# Editing a minibinder against FabZ

FabZ, or 3-hydroxyacyl-[acyl-carrier-protein] dehydratase, removes water from intermediates in bacterial fatty acid synthesis. The site considered here combines an exposed strand with a neighboring, largely hydrophobic surface of short helices and loops.

Target sequence: METVFDINEIMKILPHRYPFLLVDRIVEYVAGERIVGIKNVSINEPFFQGHFPGHPVMPGVLIVEAMAQVGGIYAYVTLGDEVRDKVCYFASIDNVKFRKPVVPGDQLRIEVTISGCKRGIWCFSARATVNGKLVTEAELKATFADKEKL

Starting binder, 72 residues: GHVTIELRDDPELLEFLRADRRLRRNPGDEELIAAFWRAAADFEQLLYRKLNRYPDADVDVDISADADAVFN

Modelled complex:
């Protein structure tokens, strides 16, 4: 599996940093169609503190966040300079399904297909798999906005 | 059997989306990082409480929220 964007390239695209940056690398990018990212889940991740003692499980909403980060990479690369200084936010999440728990040692393969971009709203259909088995799916809408001046 | 749990604009989900938006604006802010992790944990607890009502069922969780329409 070839790397299309490594972590250093991702850090130039997304503003996210440790411990909020969840995408380790991009392994597919097909303009106008899809993007695939990888998240390796390890026991040392900060979200396992207290979640849960003796039973480490990746929080489902963080899987959805990783999906949004993969989709965000696609949108940032596609729009380029137009959004360089903007932040990508959730506009909505819909139809989220959690099929299987995600545990340390799992590698999430996050495939995001582009179902539309209209009036600055990006529509993504996301599926996360571990060893080829579906663990989470979601429909996401995202938009870009200027940072608030605070 | 098969059960569908519907979570629509639940307060824990909306707080997660609010915390996520704040952190995306200031990604290195330690207080916002902590708030984000607390919000994620709070939502996961809500999810587990709902799932534990159907311990042997095949449960779909249908989650939806409009982050901008609800908070503005």
């Amino acid at each position: 599996m070839e790397t299309v964007f490594d972590i250093n390239e991702i850090m130039k695209i997304l503003p996210h940093r440790y411990p909020f940056l969840l995408v380790d690398r991009i392994v597919e990018y097909v303009a106008g169609e899809r993007i695939v990212g990888i998240k390796n889940v390890s026991i040392n991740e900060p979200f396992f503190q207290g979640h849960f003692p003796g039973h480490p499980v990746m929080p489902g909403v963080l899987i959805v966040e990783a999906m949004a980060q993969v989709g965000g990479i696609y949108a940032y690369v596609t729009l380029g300079d137009e959004v360089r200084d903007k932040v990508c936010y959730f506009a909505s999440i819909d139809n989220v399904k959690f099929r299987k728990p995600v545990v340390p040692g799992d590698q999430l393969r996050i495939e995001v297909t582009i179902s539309g971009c209209k009036r600055g709203i990006w529509c993504f259909s996301a599926r996360a798999t571990v060893n080829g088995k579906l663990v989470t799916e979601a429909e996401l809408k995202a938009t870009f906005a200027d940072k608030e001046k605070l | 059997g098969h059960v569908t749990i519907e979570l629509r604009d639940d307060p824990e989900l909306l707080e997660f989306l609010r915390a996520d938006r704040r952190l995306r604006r200031n990604p290195g802010d330690e207080e916002l990082i902590a708030a984000f992790w607390r919000a994620a944990a709070d939502f996961e607890q809500l999810l587990y409480r709902k799932l534990n009502r159907y311990p042997d069922a095949d449960v779909d969780v249908d989650i939806s929220a409009d982050a901008d329409a609800v908070f503005n």

The binder laid two helices across that surface and paired its second strand with the target's strand. A script chose the edits, and each variant was compared with the baseline, meaning the best design up to that point. All structures and outcomes here were computed, and none was tested by experiment.

## Aspartate 62 to asparagine

Asp62, on the binder's pairing strand, formed a salt bridge with the target's Lys97. The calculation was indifferent to replacing it with asparagine, and the baseline stayed. Asn62 only grazed the target's Val96 and Lys97, suggesting that the salt bridge had contributed little.

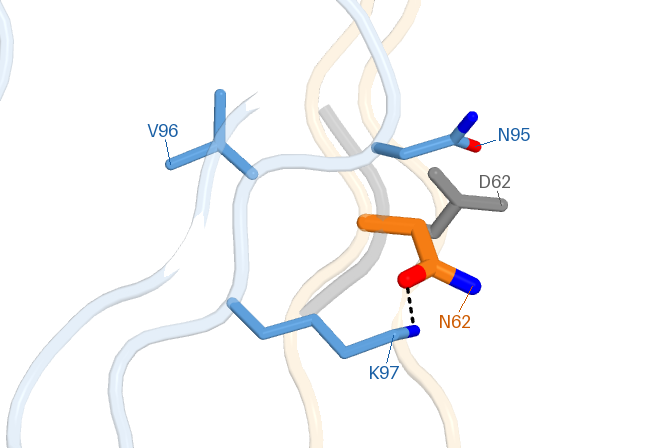
Aspartate 62 to asparagine beside target Asn95, Val96 and Lys97, with the old side chain in gray, the new one in orange and target residues in blue. Dashes in these pictures mark polar contacts in a single prediction; only those that persist from model to model count as bonds in the text.

## Leucine 17 to alanine and arginine 24 to alanine

In the binder's first helix, Leu17 rested on the target's Phe90. Arg24 lay against target His16 and Tyr89, formed a salt bridge with Glu65 and hydrogen-bonded to the Cys88 backbone.

The double alanine variant was disfavored by the calculation and had no reliable docked position. Stripping both side chains probably left the helix poorly anchored, though their shares cannot be separated.

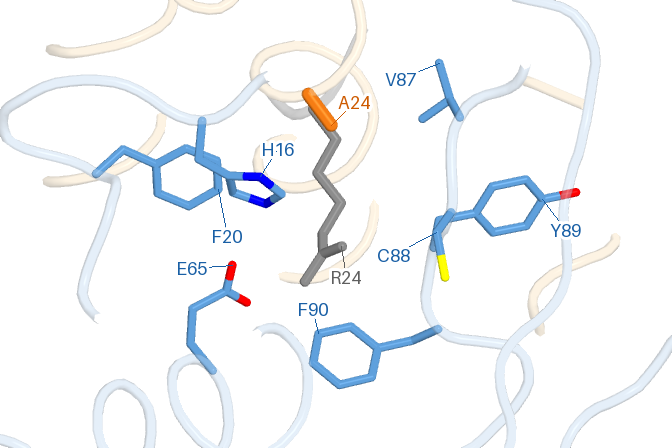
Arginine 24 to alanine, with target His16, Phe20, Glu65, Cys88 and Tyr89.

## Alanine 40 to valine and glutamate 44 to leucine

In the binder's second helix, Ala40 just reached the target's Val61 and Leu62. Glu44 touched target His51 and Pro59 and hydrogen-bonded to the Gly60 backbone.

With valine and leucine in their places, the prediction was essentially unchanged, and neither edit was kept. Val40 met the target's Pro59, Val61 and Leu62, while Leu44 added target Phe52 but lost the hydrogen bond. Extra packing may have offset the missing polar contact.

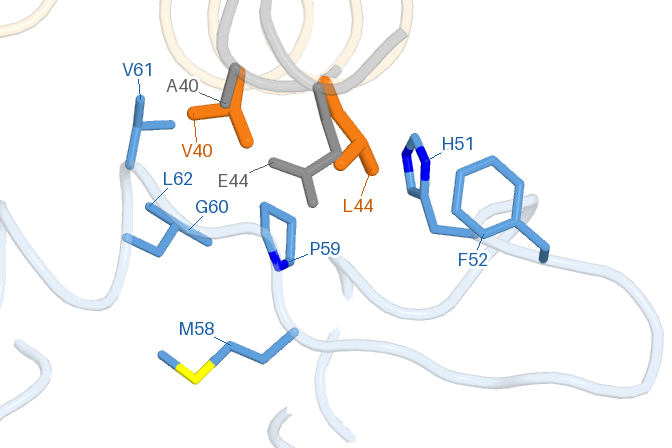
Glutamate 44 to leucine and alanine 40 to valine, near target His51, Phe52, Pro59, Val61 and Leu62.

## Aspartate 60 to phenylalanine

The binder's Asp60, on the pairing strand, lay against target Lys97 and made a salt bridge with Arg99. Phenylalanine here was neither favored nor disfavored, so the baseline stood. The ring merely brushed the target's Arg99, and the binder's Asp62 lost its salt bridge too. These charge pairs seemed dispensable in the starting design.

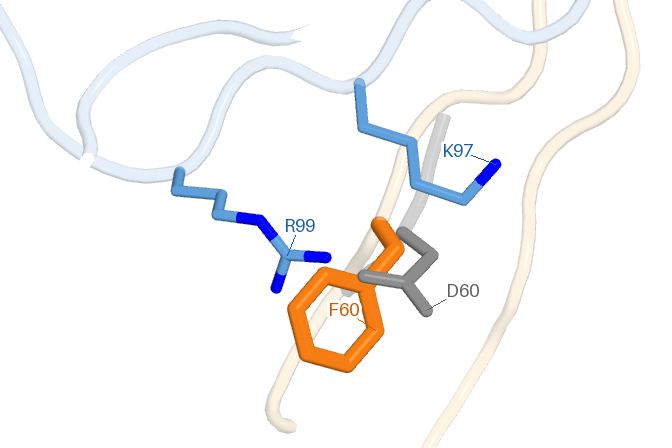
Aspartate 60 to phenylalanine, beside target Lys97 and Arg99.

## Glutamate 44 to glutamine and valine 61 to phenylalanine

The binder's Glu44 sat by target His51, Pro59 and Gly60, and its strand residue Val61 touched target Phe98. The calculation strongly favored this pair of edits, which became the baseline.

Gln44 kept the hydrogen bond to the target's Gly60 backbone and added contact with Phe52. A neutral amide may suit this partly hydrophobic spot better than a carboxylate. Phe61 made only slight contact with target Val96 and Lys97, while the binder's Asp68 gained a backbone bond to target Ala91. Neither edit can be credited alone.

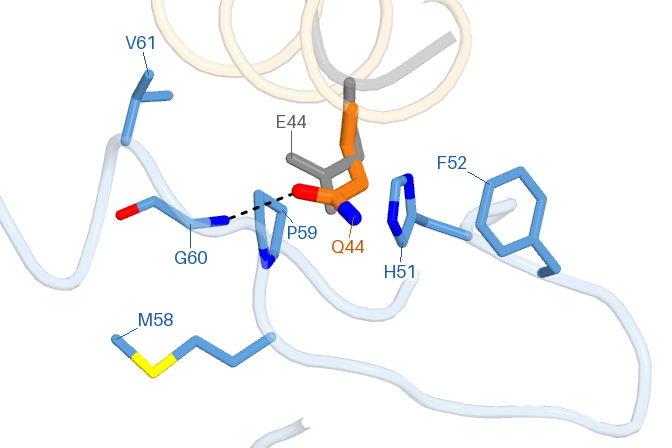
Glutamate 44 to glutamine, among target His51, Phe52, Pro59 and Gly60.

## Phenylalanine 16 to tyrosine

Phe16, in the binder's first helix, nestled against the target's Val61 and Leu62. Tyrosine was heavily disfavored by the calculation. It hydrogen-bonded to target Glu65 but left Leu62, and the binder's Leu13 and Arg21 lost contacts as well. Accommodating a hydroxyl at this greasy spot may have disturbed the helix's fit.

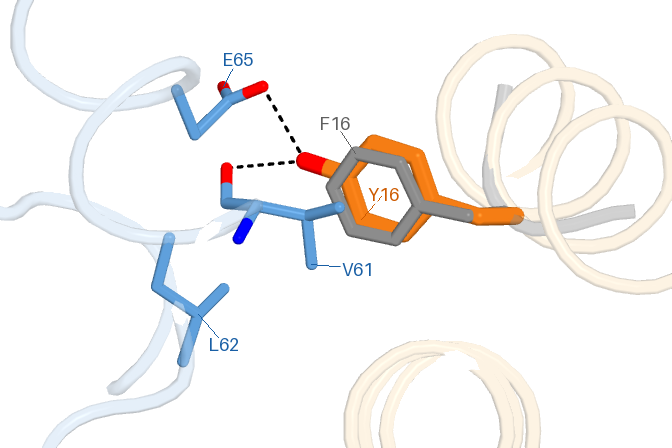
Phenylalanine 16 to tyrosine, with target Val61, Leu62 and Glu65.

## Aspartate 62 to asparagine and isoleucine 63 to methionine

The binder's Asp62 still paired with target Lys97. Its neighbor Ile63 made backbone hydrogen bonds with target Asn95 and Val96, and side-chain contact with Val96 and Phe98.

This variant was disfavored. Asn62 lost the salt bridge, and Met63 kept the packing but lost the backbone bonds. Asparagine alone had been neutral in the starting design, so methionine is the likelier cause, perhaps because it supports a strand less well than branched isoleucine.

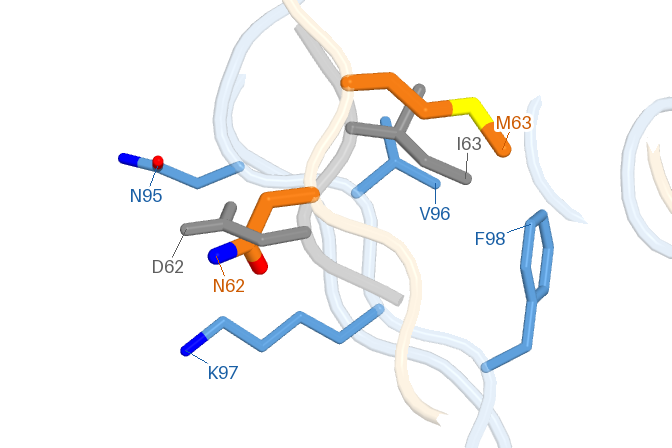
Isoleucine 63 to methionine and aspartate 62 to asparagine, along target Asn95, Val96, Lys97 and Phe98.

## Phenylalanine 43 to leucine

From the binder's second helix, Phe43 touched the target's Val61. The calculation strongly disfavored leucine. Leu43 still reached the same residue, so the local contact does not explain the result. Binder residues 13, 21 and 25 lost interactions, hinting that the larger ring helped position the first helix.

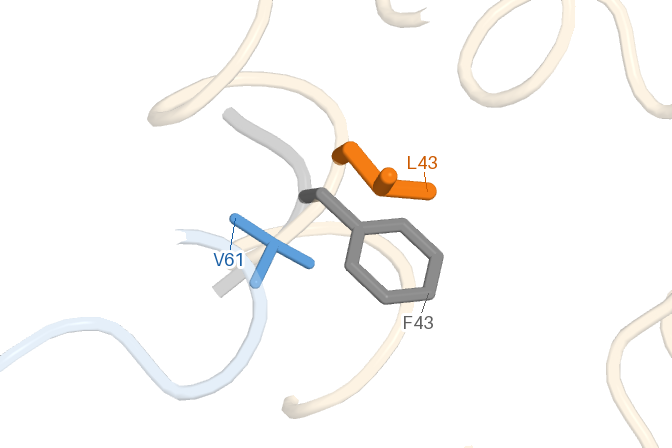
Phenylalanine 43 to leucine, next to target Val61.

## Arginine 24 to aspartate, phenylalanine 43 to leucine, aspartate 62 to asparagine and alanine 67 to aspartate

The binder's Arg24 engaged target His16, Phe20, Glu65, Cys88 and Tyr89. Binder Phe43 touched target Val61, Asp62 paired with target Lys97, and Ala67 shared a backbone bond with target Ala91.

Together, the edits were heavily disfavored, and no dependable complex emerged. Asp24 would put a negative charge near the target's Glu65, but Leu43 had already been costly alone, so charge reversal cannot take all the blame.

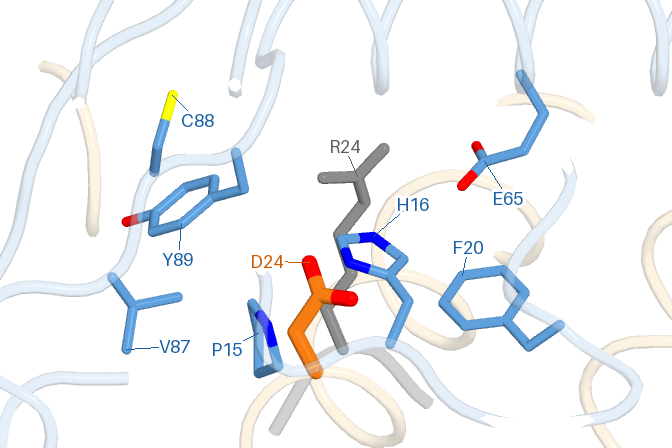
Arginine 24 to aspartate, with target His16, Phe20, Glu65, Cys88 and Tyr89.

## Aspartate 20 to phenylalanine

Asp20, in the binder's first helix, touched target Phe90 and sat close to the like-charged Glu65. Phenylalanine was sharply disfavored by the calculation, leaving the binder's placement uncertain. The ring may have been too bulky, or the aspartate may have had a role that its target contacts did not reveal.

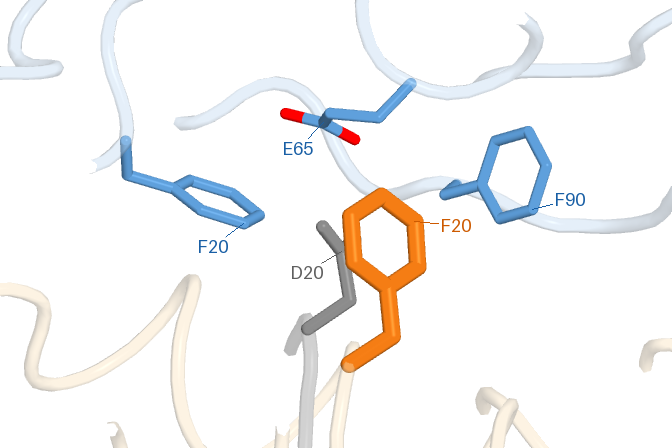
Aspartate 20 to phenylalanine, near target Phe20, Glu65 and Phe90.

## Phenylalanine 16 to tyrosine and isoleucine 63 to methionine

The binder's Phe16 covered target Val61 and Leu62, while Ile63 paired with the target's strand and touched Val96 and Phe98. The calculation disfavored this combination by a wide margin.

Tyr16 bonded to target Glu65 but lost both hydrophobic partners. Met63 retained only target Val96, without backbone pairing. Both losses echoed earlier variants, and tyrosine alone could account for the outcome.

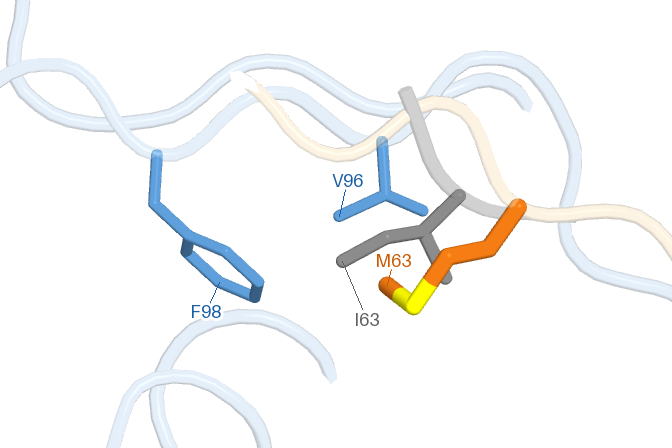
Isoleucine 63 to methionine, beside target Val96 and Phe98.

## Aspartate 20 to histidine and isoleucine 63 to leucine

The binder's Asp20 lay by target Glu65 and Phe90, and Ile63 ran alongside target Asn95, Val96 and Phe98. This variant was strongly disfavored.

His20 replaced the apparent repulsion with a hydrogen bond to the target's Glu65, and Leu63 preserved both pairing and packing. The binder's Arg25 lost its hold on target Lys149, but the contacts offer no clear explanation for so large a drop.

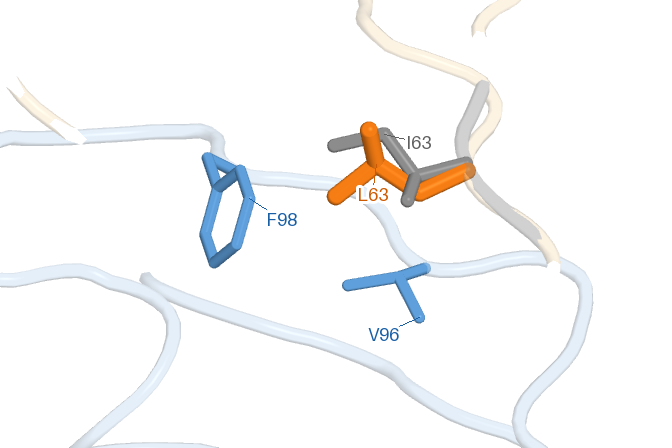
Isoleucine 63 to leucine, with target Val96 and Phe98.

## Arginine 21 to phenylalanine

Arg21, in the binder's first helix, leaned on target Tyr89 and hydrogen-bonded to the Phe90 backbone. The calculation disfavored phenylalanine here. The ring found the target's Val87, Tyr89 and Leu150, but could not make the hydrogen bond, and binder Phe16 and Ala40 lost contact with target Leu62. In this baseline, the new packing apparently did not cover those losses.

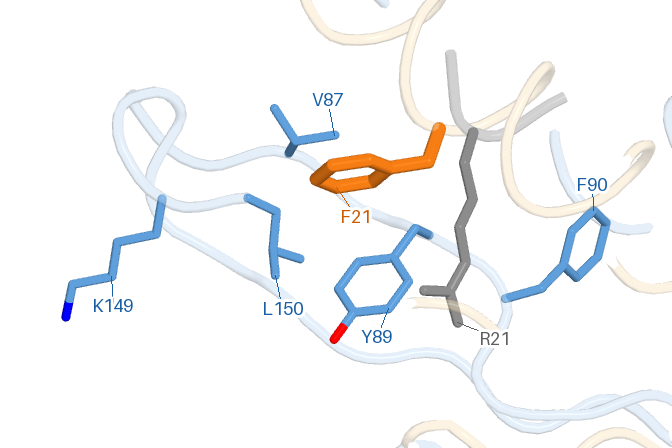
Arginine 21 to phenylalanine, among target Val87, Tyr89, Phe90 and Leu150.

## Aspartate 20 to asparagine and phenylalanine 61 to isoleucine

The binder's Asp20 neighbored target Glu65 and Phe90, while Phe61 skimmed target Val96 and Lys97. The pair was heavily disfavored by the calculation.

Asn20 hydrogen-bonded to the target's Glu65 and added contact with Phe20, and Ile61 stayed as peripheral as its predecessor. Binder Arg21 and Arg25 lost hydrogen bonds. Either edit could be responsible, but once again removing the like charge brought no net benefit.

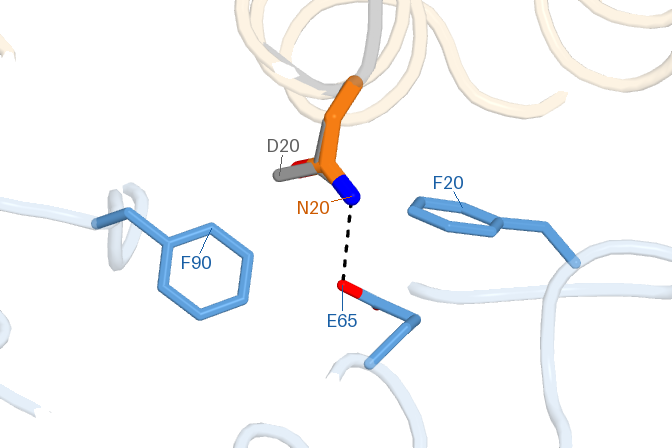
Aspartate 20 to asparagine, near target Phe20, Glu65 and Phe90.

## Aspartate 60 to serine

In this baseline, the binder's Asp60 still formed its salt bridge with target Arg99. Serine was disfavored. It made no consistent target contact, and binder Phe16 and Arg25 also lost interactions. Because phenylalanine had given up the same bridge at no cost in the starting design, the effect probably depends on the replacement or its surroundings.

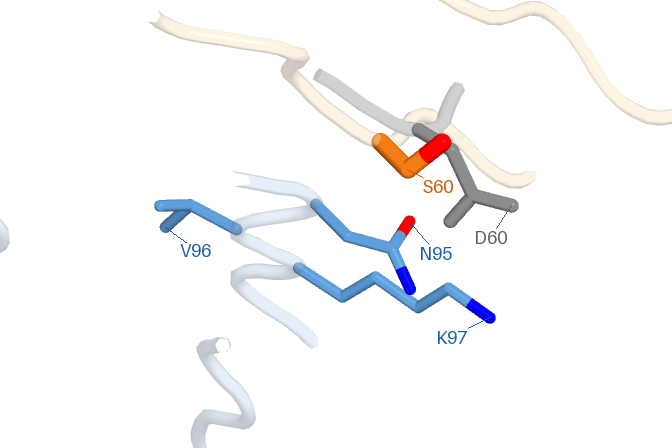
Aspartate 60 to serine near target Asn95, Val96 and Lys97, with the old binder laid onto the new pose.

## Arginine 25 to leucine, proline 27 to leucine, alanine 41 to lysine and glutamine 44 to methionine

The binder's Arg25 hydrogen-bonded to the backbone of target Lys147 and Lys149. Pro27, in a binder loop, grazed target Pro15, and Ala41 grazed target His51. Gln44 held its place by the target's His51, Phe52, Pro59 and Gly60.

The calculation strongly disfavored this set and gave no trustworthy binding arrangement. Losing hydrogen-bonding side chains from both helices could explain that, as could altering the loop's proline.

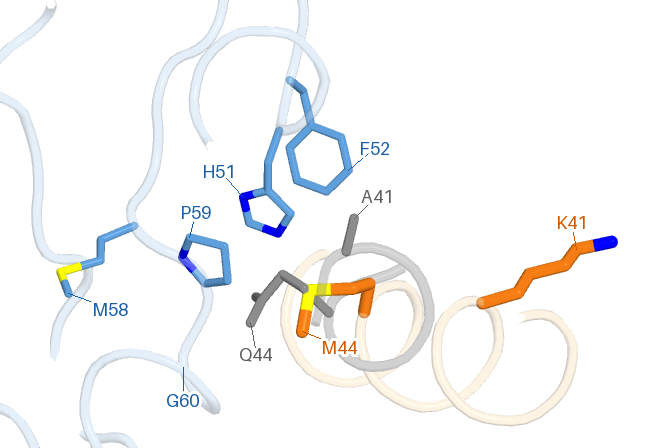
Glutamine 44 to methionine and alanine 41 to lysine, by target His51, Phe52, Pro59 and Gly60.

## Arginine 21 to phenylalanine, tryptophan 37 to phenylalanine, alanine 57 to aspartate and aspartate 60 to serine

The binder's Arg21 contacted target Tyr89 and Phe90, and Trp37, in its second helix, sat among target Pro19, Pro46, Phe47 and Leu62. The binder's loop residue Ala57 had no regular partner, and Asp60 paired with target Arg99.

This variant was favored by the calculation and became the baseline. The binder shifted on the target. Phe21 met target Val87 and Leu150, Phe37 kept tryptophan's partners and added target Phe20, and Ser60 touched target Asn95 and Lys97. Asp57 stayed out of contact, while the binder's Phe16 left its hydrophobic partners.

Phe21 and Ser60 had each been disfavored alone. The smaller ring at 37 may have allowed a placement that suited them, but no variant isolated it.

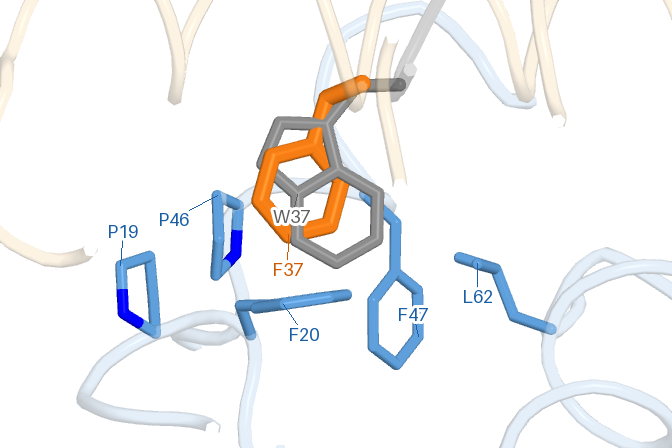
Tryptophan 37 to phenylalanine, among target Pro19, Phe20, Pro46, Phe47 and Leu62.

## Leucine 17 to phenylalanine

After the shift, the binder's Leu17 only just reached target Tyr89 and Phe90. The calculation favored phenylalanine, and the edit was kept. The ring settled against the target's Tyr89, probably filling space that leucine had left open. Binder Phe16 also regained target Leu62, and Ala65 gained a hydrogen bond from its backbone to target Tyr89.

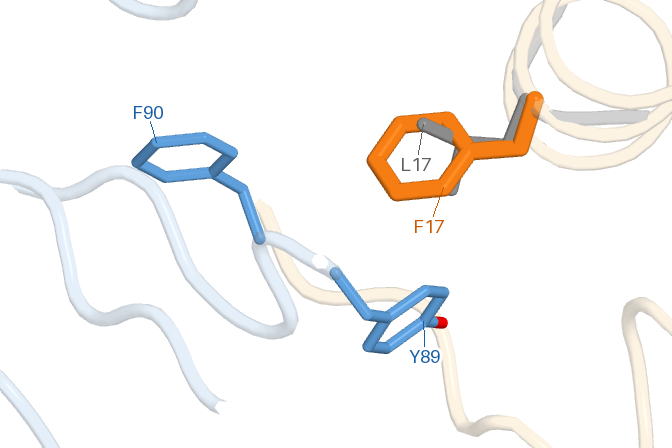
Leucine 17 to phenylalanine, beside target Tyr89 and Phe90.

## The final design

That variant was the best overall, strongly favored over the start and with a confidently predicted interface. It carried Phe17, Phe21, Phe37, Gln44, Asp57, Ser60 and Phe61.

Final sequence: GHVTIELRDDPELLEFFRADFRLRRNPGDEELIAAFFRAAADFQQLLYRKLNRYPDDDVSFDISADADAVFN

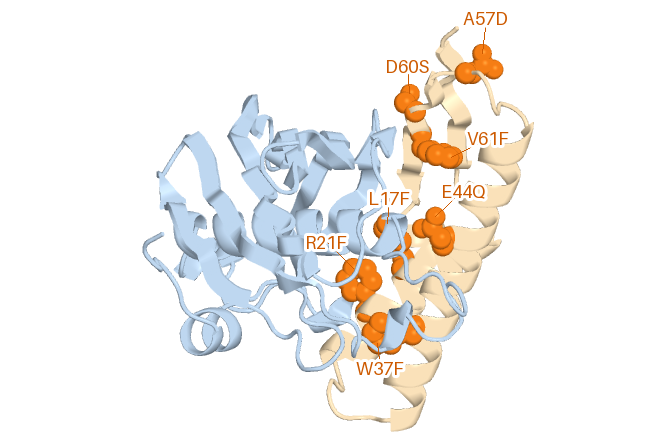
The final complex, with the target in pale blue, the binder in pale orange and side chains that differ from the start as orange spheres.

## What FabZ wants from a binder

The predictions favor aromatic side chains over the target's hydrophobic patches. Binder Phe16, Phe36, Phe37 and Phe43 covered the surface running from target Pro19 and Phe20 to Val61 and Leu62. Binder Phe17 and Phe21 covered the area around target Tyr89, although Phe21 was favored only in combination with other edits.

They also favor polar side chains that reach the target's backbone, namely binder Arg24 to target Cys88 and binder Gln44 to target Gly60 and Val61. Strand pairing persisted in a shifted register, with binder Phe61 opposite target Asn95 and Val96, Ile63 opposite Ile93, and Ala65 opposite Ala91. The starting salt bridges along that strand were absent from the final design.

On these predictions, avoid tyrosine at binder position 16 and leucine at 43, and be wary of replacing Arg24 or Ile63, though those two were changed only alongside other edits. Keep the binder's Asp20 despite its like-charged neighbor. Every variant that replaced it was strongly disfavored, and so was every variant that added a new hydrogen bond to the target's Glu65.